The site on this HlyD family secretion protein from Clostridium polyendosporum posed a problem of mixed chemistry. A small helical binder had to cover greasy helix and strand surfaces while also accommodating the polar side chains and backbone groups among them, which are costly to bury without a partner.

Target sequence: MLTPEKKVEPYSGTVDRSAQDILFQSAKVNISDLSARIRIDENRLDELIASTNQVKDFKSEIKDKKVNLYVNTKVLDIVPSQYKLILDAYPQQNNLILKLNEAYLGRVKLANKTVMSVLKQHESQYVTIDEDQSLITVKNPYVMVKNVDFEDDVLGIFAYIDKSKLPTSIQKQIDSLKNILVQ

Starting binder: KLKKFVKLFKEFVKEAKQNKDDSESMYLLLMLFREVYKQIVEEDDDDDDEEEKEEFEEEFKAVKEFLKQ

In silico complex, binder last:
């Protein structure tokens, strides 16, 4: 009970790129209908988490249609331990939802609300936390997430850019850009 | 085609620098420009386009850094 059954080695890379750059490198965009297919493997997910500079000593895992997150810590500043968070991912109301299913510290199961309360301290305009429902909502005002799936070790996201919410000048420039490809 | 694209991109860059729209919407449009650029370059076998390609790539990087501020 004091140690996990199998130890997960932390991500050791460094990332000097924004999350937006990382996501766009992972995306195929169709300018005709403003759709995007984003594919995130385990390494890409580690890069996205690292780019926030808010989590250290961690490793992500995409397995069995779940997203797992392992975070190393020290209990009482002395005893090495590891959090494990098991998350579902799905679309809801044009947003990406990450639902916390289970959480552990070592082999001890934690109450989800305890974990969500810690996560609540890291809310932003793009990430909101519902402690009672154990939901992490990832959102962008110009992006409509329509489908989320898993293909082995790859998280797939299908989304549209909501042109109608963009400034009129940006809408006109998108139209001009589309016209270049026609001819 | 690349010449028309670069001209349009330069107009976008001028507008972005003059008008402080939501930086997120500008960044999204910047990424759409990159996607279209990739498609144009993949279709173009013309060796005479190297100067225009360097121009776009240099300015794209500069605009991206500007929008982070």
């Amino acid at each position: 009970m004091l140690t996990p059954e199998k130890k997960v080695e932390p991500y050791s890379g460094t990332v000097d790129r924004s999350a937006q750059d990382i996501l766009f490198q992972s995306a195929k965009v169709n300018i005709s209908d403003l759709s995007a297919r984003i594919r995130i493997d385990e390494n890409r997910l580690d890069e996205l988490i690292a780019s926030t500079n808010q989590v250290k000593d961690f490793k992500s895992e995409i397995k069995d249609k779940k997203v797992n997150l392992y975070v190393n810590t020290k209990v009482l500043d002395i005893v090495p331990s590891q959090y494990k968070l098991i998350l579902d991912a799905y679309p809801q109301q044009n947003n990406l939802i990450l639902k916390l299913n289970e959480a552990y510290l070592g082999r001890v199961k934690l109450a989800n609300k305890t974990v969500m309360s810690v996560l609540k301290q890291h809310e932003s305009q793009y990430v909101t936390i519902d402690e009672d429902q154990s939901l992490i909502t990832v959102k962008n005002p110009y992006v409509m997430v329509k489908n989320v799936d898993f293909e082995d070790d790859v998280l797939g996201i299908f989304a549209y850019i909501d042109k109608s919410k963009l400034p009129t000048s940006i809408q006109k420039q998108i139209d001009s850009l589309k016209n270049i490809l026609v001819q | 085609k690349l010449k028309k694209f670069v001209k349009l991109f330069k107009e976008f860059v001028k507008e972005a620098k003059q008008n402080k729209d939501d930086s997120e919407s500008m960044y999204l449009l910047l990424m759409l420009f990159r996607e279209v650029y990739k498609q144009i370059v993949e279709e173009d076998d013309d060796d005479d386009d190297e100067e225009e390609k360097e121009e776009f790539e240099e300015e794209f990087k500069a605009v991206k850094e500007f929008l982070k501020q």

All structures and binding changes described here came from a computational model assessing predicted interfaces, and none was measured.

The binder's second helix lay across target F24, V29, I161 and I170, its first helix ran along target L177 and I180, and its third reached target D21. Each variant was built on the best design so far, called the reference, and compared with it.

## Variant 1: E35D

Predicted binding by the E35D variant surpassed that of the starting design. In the binder's second helix, E35 had simply rested against V29 on a target strand. Aspartate kept that contact and added a hydrogen bond to the V29 backbone. Being one carbon shorter, it may have placed its carboxylate better for this bond, although contacts also shifted elsewhere. The variant became the reference.

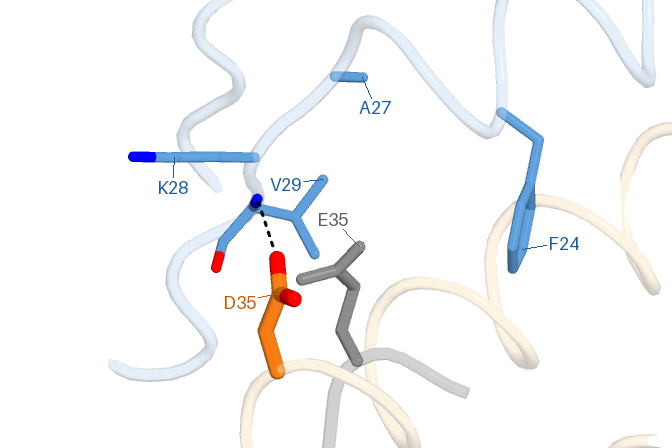
E35D beside target A27, K28 and V29, with the old side chain gray, the new one orange and target residues blue. In every panel, a dashed line is a polar contact in that particular model; the text goes by what most predictions agree on, which may be fewer bonds.

## Variant 2: S25D

S25D was predicted to bind more loosely than the reference. Serine, early in the second helix, had nestled against target Y142 and P167. Aspartate left Y142 and met P167 and I170, while binder D22 lost its hydrogen bond to Y142. A charge was probably poorly suited to these largely nonpolar surroundings, and serine stayed.

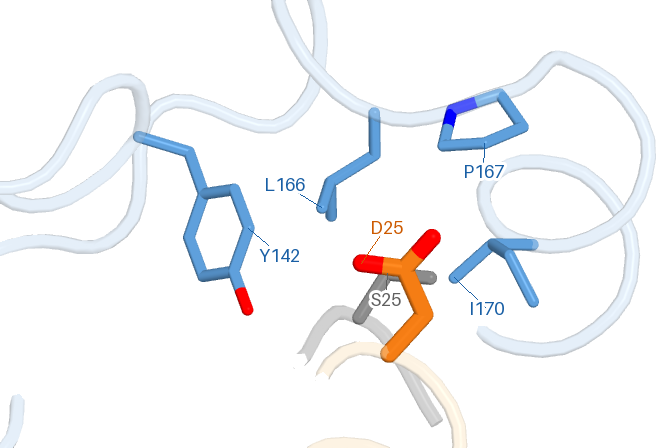
S25D with target Y142, P167 and I170.

## Variant 3: E24D

With E24D, the target was expected to be held equally tightly. Binder E24 had hydrogen bonded to target Y126 and N140. Aspartate kept the Y126 bond, exchanged N140 for Q20, and still lay against Y126 and Y142. This polar patch seemed to offer partners for either length of acid. The reference was unchanged.

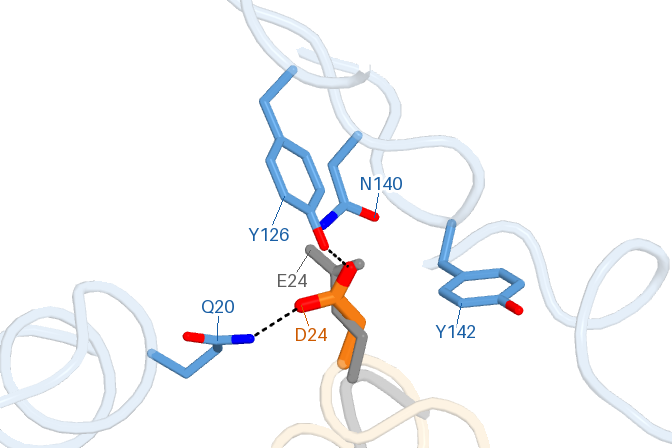
E24D among target Q20, Y126, N140 and Y142.

## Variant 4: Y27F

Once Y27F was made, the modelled grip was about as tight as that of the reference. Binder Y27 had leaned on Q20, D21 and F24 of a target helix, and phenylalanine retained Q20 and F24. The ring apparently mattered more than the hydroxyl, whose hydrogen bond to D21 had already disappeared in the reference. Tyrosine was kept.

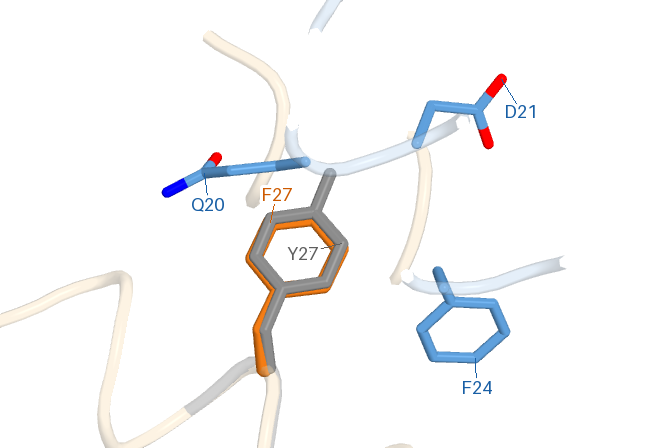
Y27F against target Q20, D21 and F24.

## Variant 5: Y27W and L29A

Computed binding by the Y27W and L29A variant exceeded that of the reference. Tryptophan met the same target residues as tyrosine had, Q20, D21 and F24, but with a broader ring. Further along the second helix, alanine kept leucine's contact with target I170 and gave up Q173. Binder L8 now reached Q173, F12 moved onto I170, and S25 formed a hydrogen bond to target Y142.

The larger ring may have covered more surface, or the smaller residue may have let the first helix settle differently. Neither mutation was tested alone, so neither could take the credit. Both were carried into the new reference.

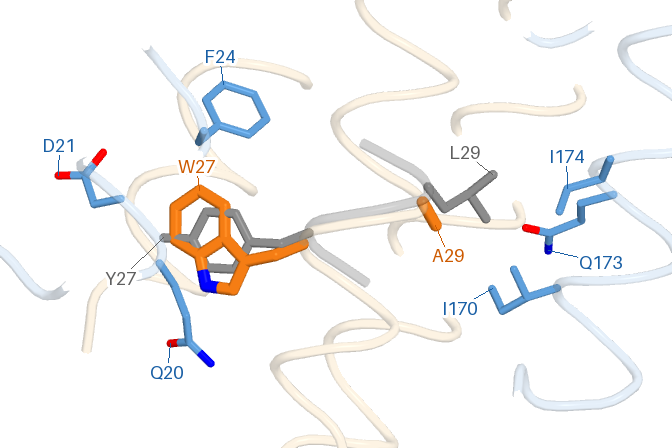
Y27W and L29A with target Q20, D21, F24, I170 and Q173.

## Variant 6: L28I

L28I was probably indistinguishable from the reference in predicted affinity. Binder L28 had sat in a hydrophobic patch formed by target Y142, V143 and I161. Isoleucine, which branches nearer the backbone, traded V143 for L166. One nonpolar contact seemingly substituted for another, and leucine remained.

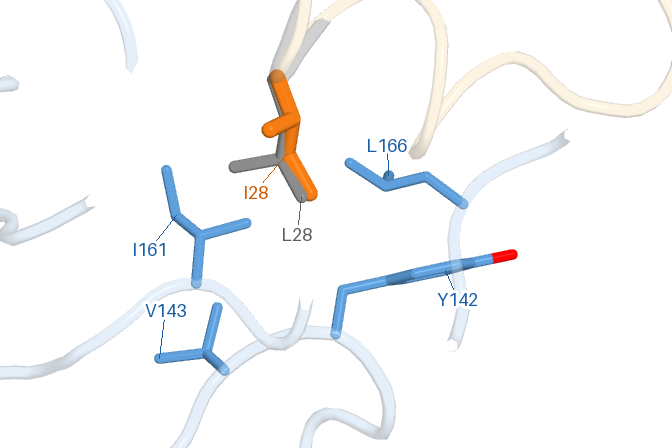
L28I among target Y142, V143, I161 and L166.

## Variant 7: K64Y

Adopting K64Y left the predicted hold on the target unchanged. From the binder's third helix, lysine had touched target F24. Tyrosine did too, and it also contacted target D21 and hydrogen bonded to D21 and Q25. However, binder K68 lost its salt bridge to D21, which may have offset those gains. The mutation was not retained.

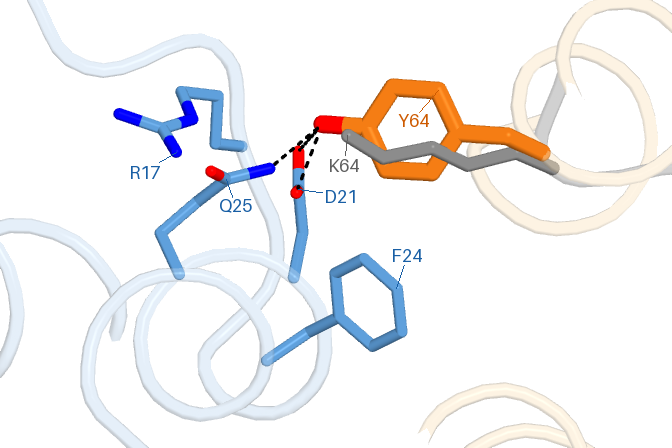
K64Y near target D21, F24 and Q25.

## Variant 8: K4Q

After K4Q, the binder was expected to grip about as tightly as the reference. In the first helix, K4 had lain against target I180 and hydrogen bonded to Q183. Glutamine preserved only the I180 contact. A bond to the end of the target chain, probably exposed to water, seemed worth little. Lysine stayed.

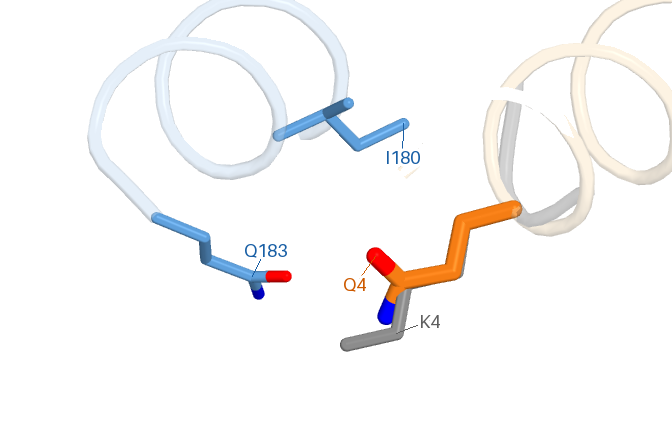
K4Q beside target I180 and Q183.

## Variant 9: K68M

Modelled binding by the K68M variant resembled that of the reference. Near the binder's C-terminus, methionine still touched target D21 but, being uncharged, could not keep lysine's salt bridge. Surface ion pairs often yield little because water solvates both partners well, which could explain the result. The reference stood.

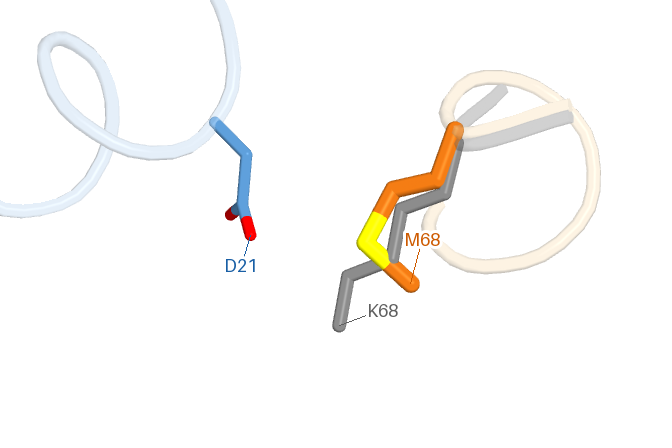
K68M next to target D21.

## Variant 10: L28M and Q39V

L28M with Q39V was predicted to be neither tighter nor looser than the reference. At binder position 28, methionine kept target I161, lost Y142 and V143, and gained L166. Farther down the second helix, valine only grazed target L181, which the longer glutamine had lain against. As with isoleucine, the patch around I161 appeared to accept a different hydrophobic shape. Neither mutation was kept.

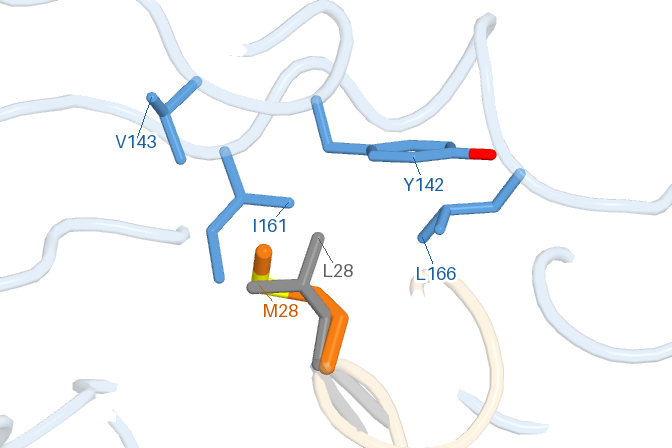
L28M with target Y142, V143, I161 and L166.

## Variant 11: E15Q

With E15Q in place, the computed hold was just as tight. E15, in the binder's first helix, had hydrogen bonded to target S169 and Q173 and touched I170. Glutamine maintained both bonds but lost the I170 contact. An amide can pair with these neutral partners too, so the charge appeared dispensable. Glutamate remained in the reference.

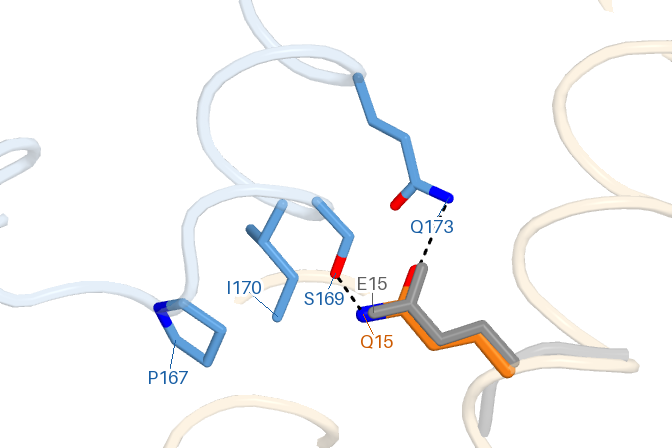
E15Q near target S169, I170 and Q173.

## Variant 12: K1R and E15D

Once K1R and E15D were made, the predicted grip still matched that of the reference. At the binder's N-terminus, arginine stayed against target I180 and moved lysine's backbone hydrogen bond from target Q183 to L181. The short aspartate at position 15 scarcely reached target S169 and Q173. Unless arginine compensated, even the hydrogen bonds that glutamine had preserved there contributed little. The pair was not adopted.

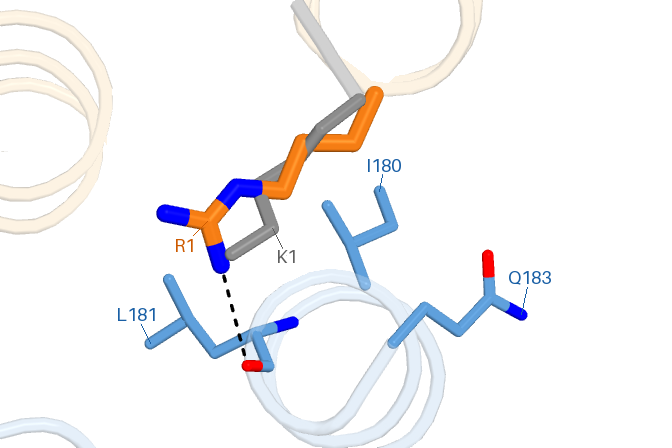
K1R beside target I180, L181 and Q183.

## Variant 13: R34I

The R34I variant resembled the reference in predicted binding. From the second helix, arginine had lain against target F24 and hydrogen bonded to the backbone of F24 and A27. Isoleucine made neither bond and only brushed F24, while binder D35 switched its backbone partner from target V29 to I31. The contacts did not explain why these losses cost so little. Arginine was retained.

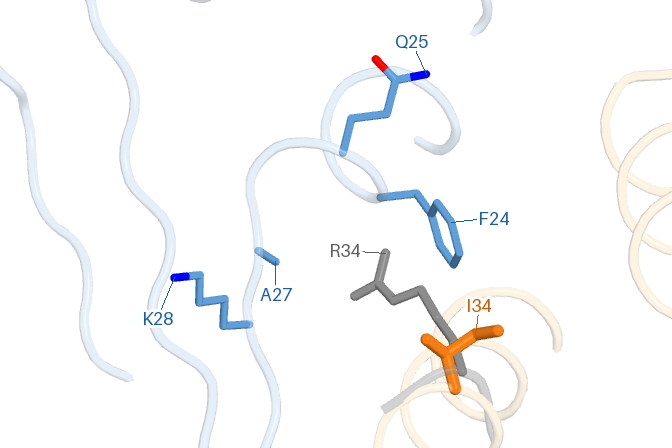
R34I near target F24, Q25 and A27.

## Variant 14: S23P and M26R

S23P with M26R was likewise computed to be on a par with the reference. At the start of the second helix, proline gave up serine's hydrogen bond to target Q20, and arginine hardly touched target I170, where methionine had rested. Proline is often tolerated in a helix's first turn, and arginine can turn its charge toward water, which may explain the tolerance. Neither was carried forward.

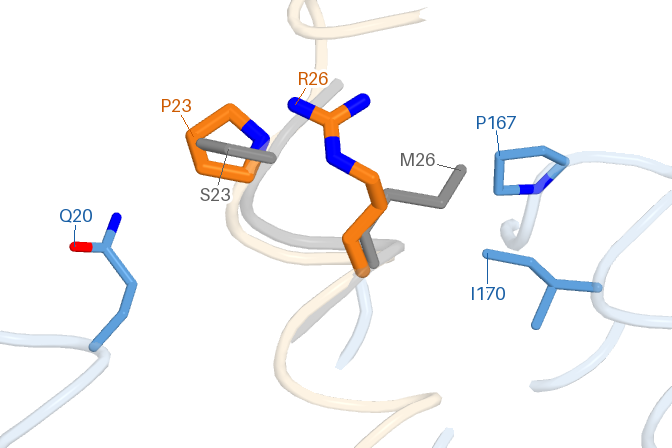
S23P and M26R with target Q20, P167 and I170.

## Variant 15: M31A and R34K

With M31A and R34K, the target was expected to be held as tightly as by the reference. In the middle of the second helix, alanine kept methionine's contacts with target F24 and V29 but lost A27. Lysine lacked arginine's backbone hydrogen bonds and made only glancing contact with F24. Binder D35 again switched to the backbone of target I31, possibly cushioning the loss both here and in R34I. The reference was unchanged.

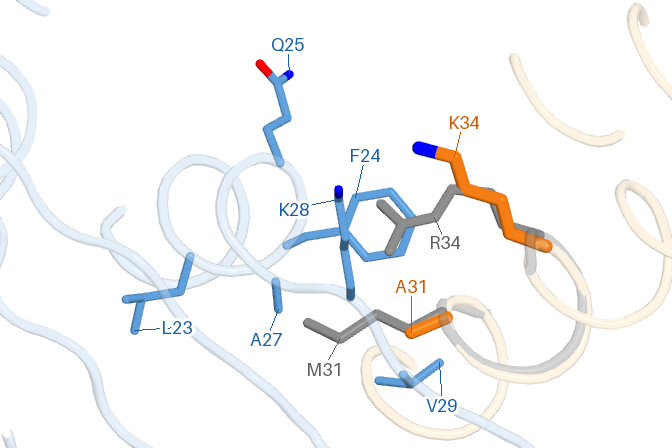
M31A and R34K with target F24, A27 and V29.

## The resulting design

The best design was variant 5, carrying E35D, Y27W and L29A. It had a confidently modelled interface and was predicted to bind more tightly than the starting design.

Final binder: KLKKFVKLFKEFVKEAKQNKDDSESMWLALMLFRDVYKQIVEEDDDDDDEEEKEEFEEEFKAVKEFLKQ

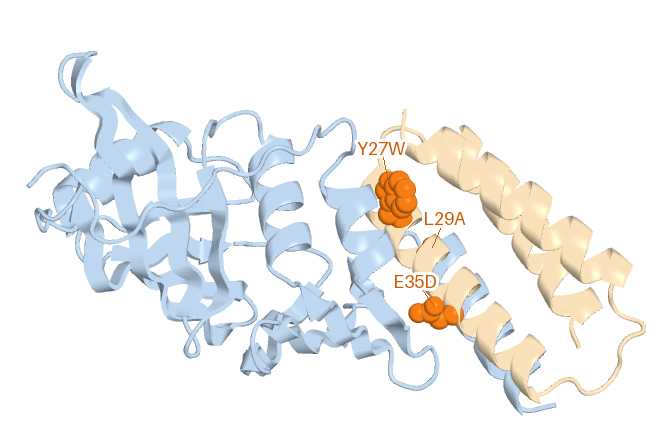
The whole final complex, with the target pale blue, the binder pale orange and side chains that differ from the start shown as orange spheres.

## What the target asked of a binder

The predictions favored a broad nonpolar face, centered on the second helix. Binder L32 and V36 covered the target surface around I31, I174 and L181, while F5, L8 and F33 met target L177. These positions were never mutated, so their importance was inferred from contacts alone. Binder position 28, against target I161, accepted leucine or isoleucine, and methionine in a double mutant.

The predicted gains came from a short acid at binder position 35, within reach of the target strand's backbone, and from tryptophan at 27, against target F24, combined with alanine at 29, against target I170. Polar contacts from binder positions 4, 15, 24, 34, 64 and 68 could be altered with little computed effect, and extra hydrogen bonds did not guarantee a gain. The one change to avoid was aspartate at binder position 25, where the predictions favored a small, neutral serine beside target Y142 and P167.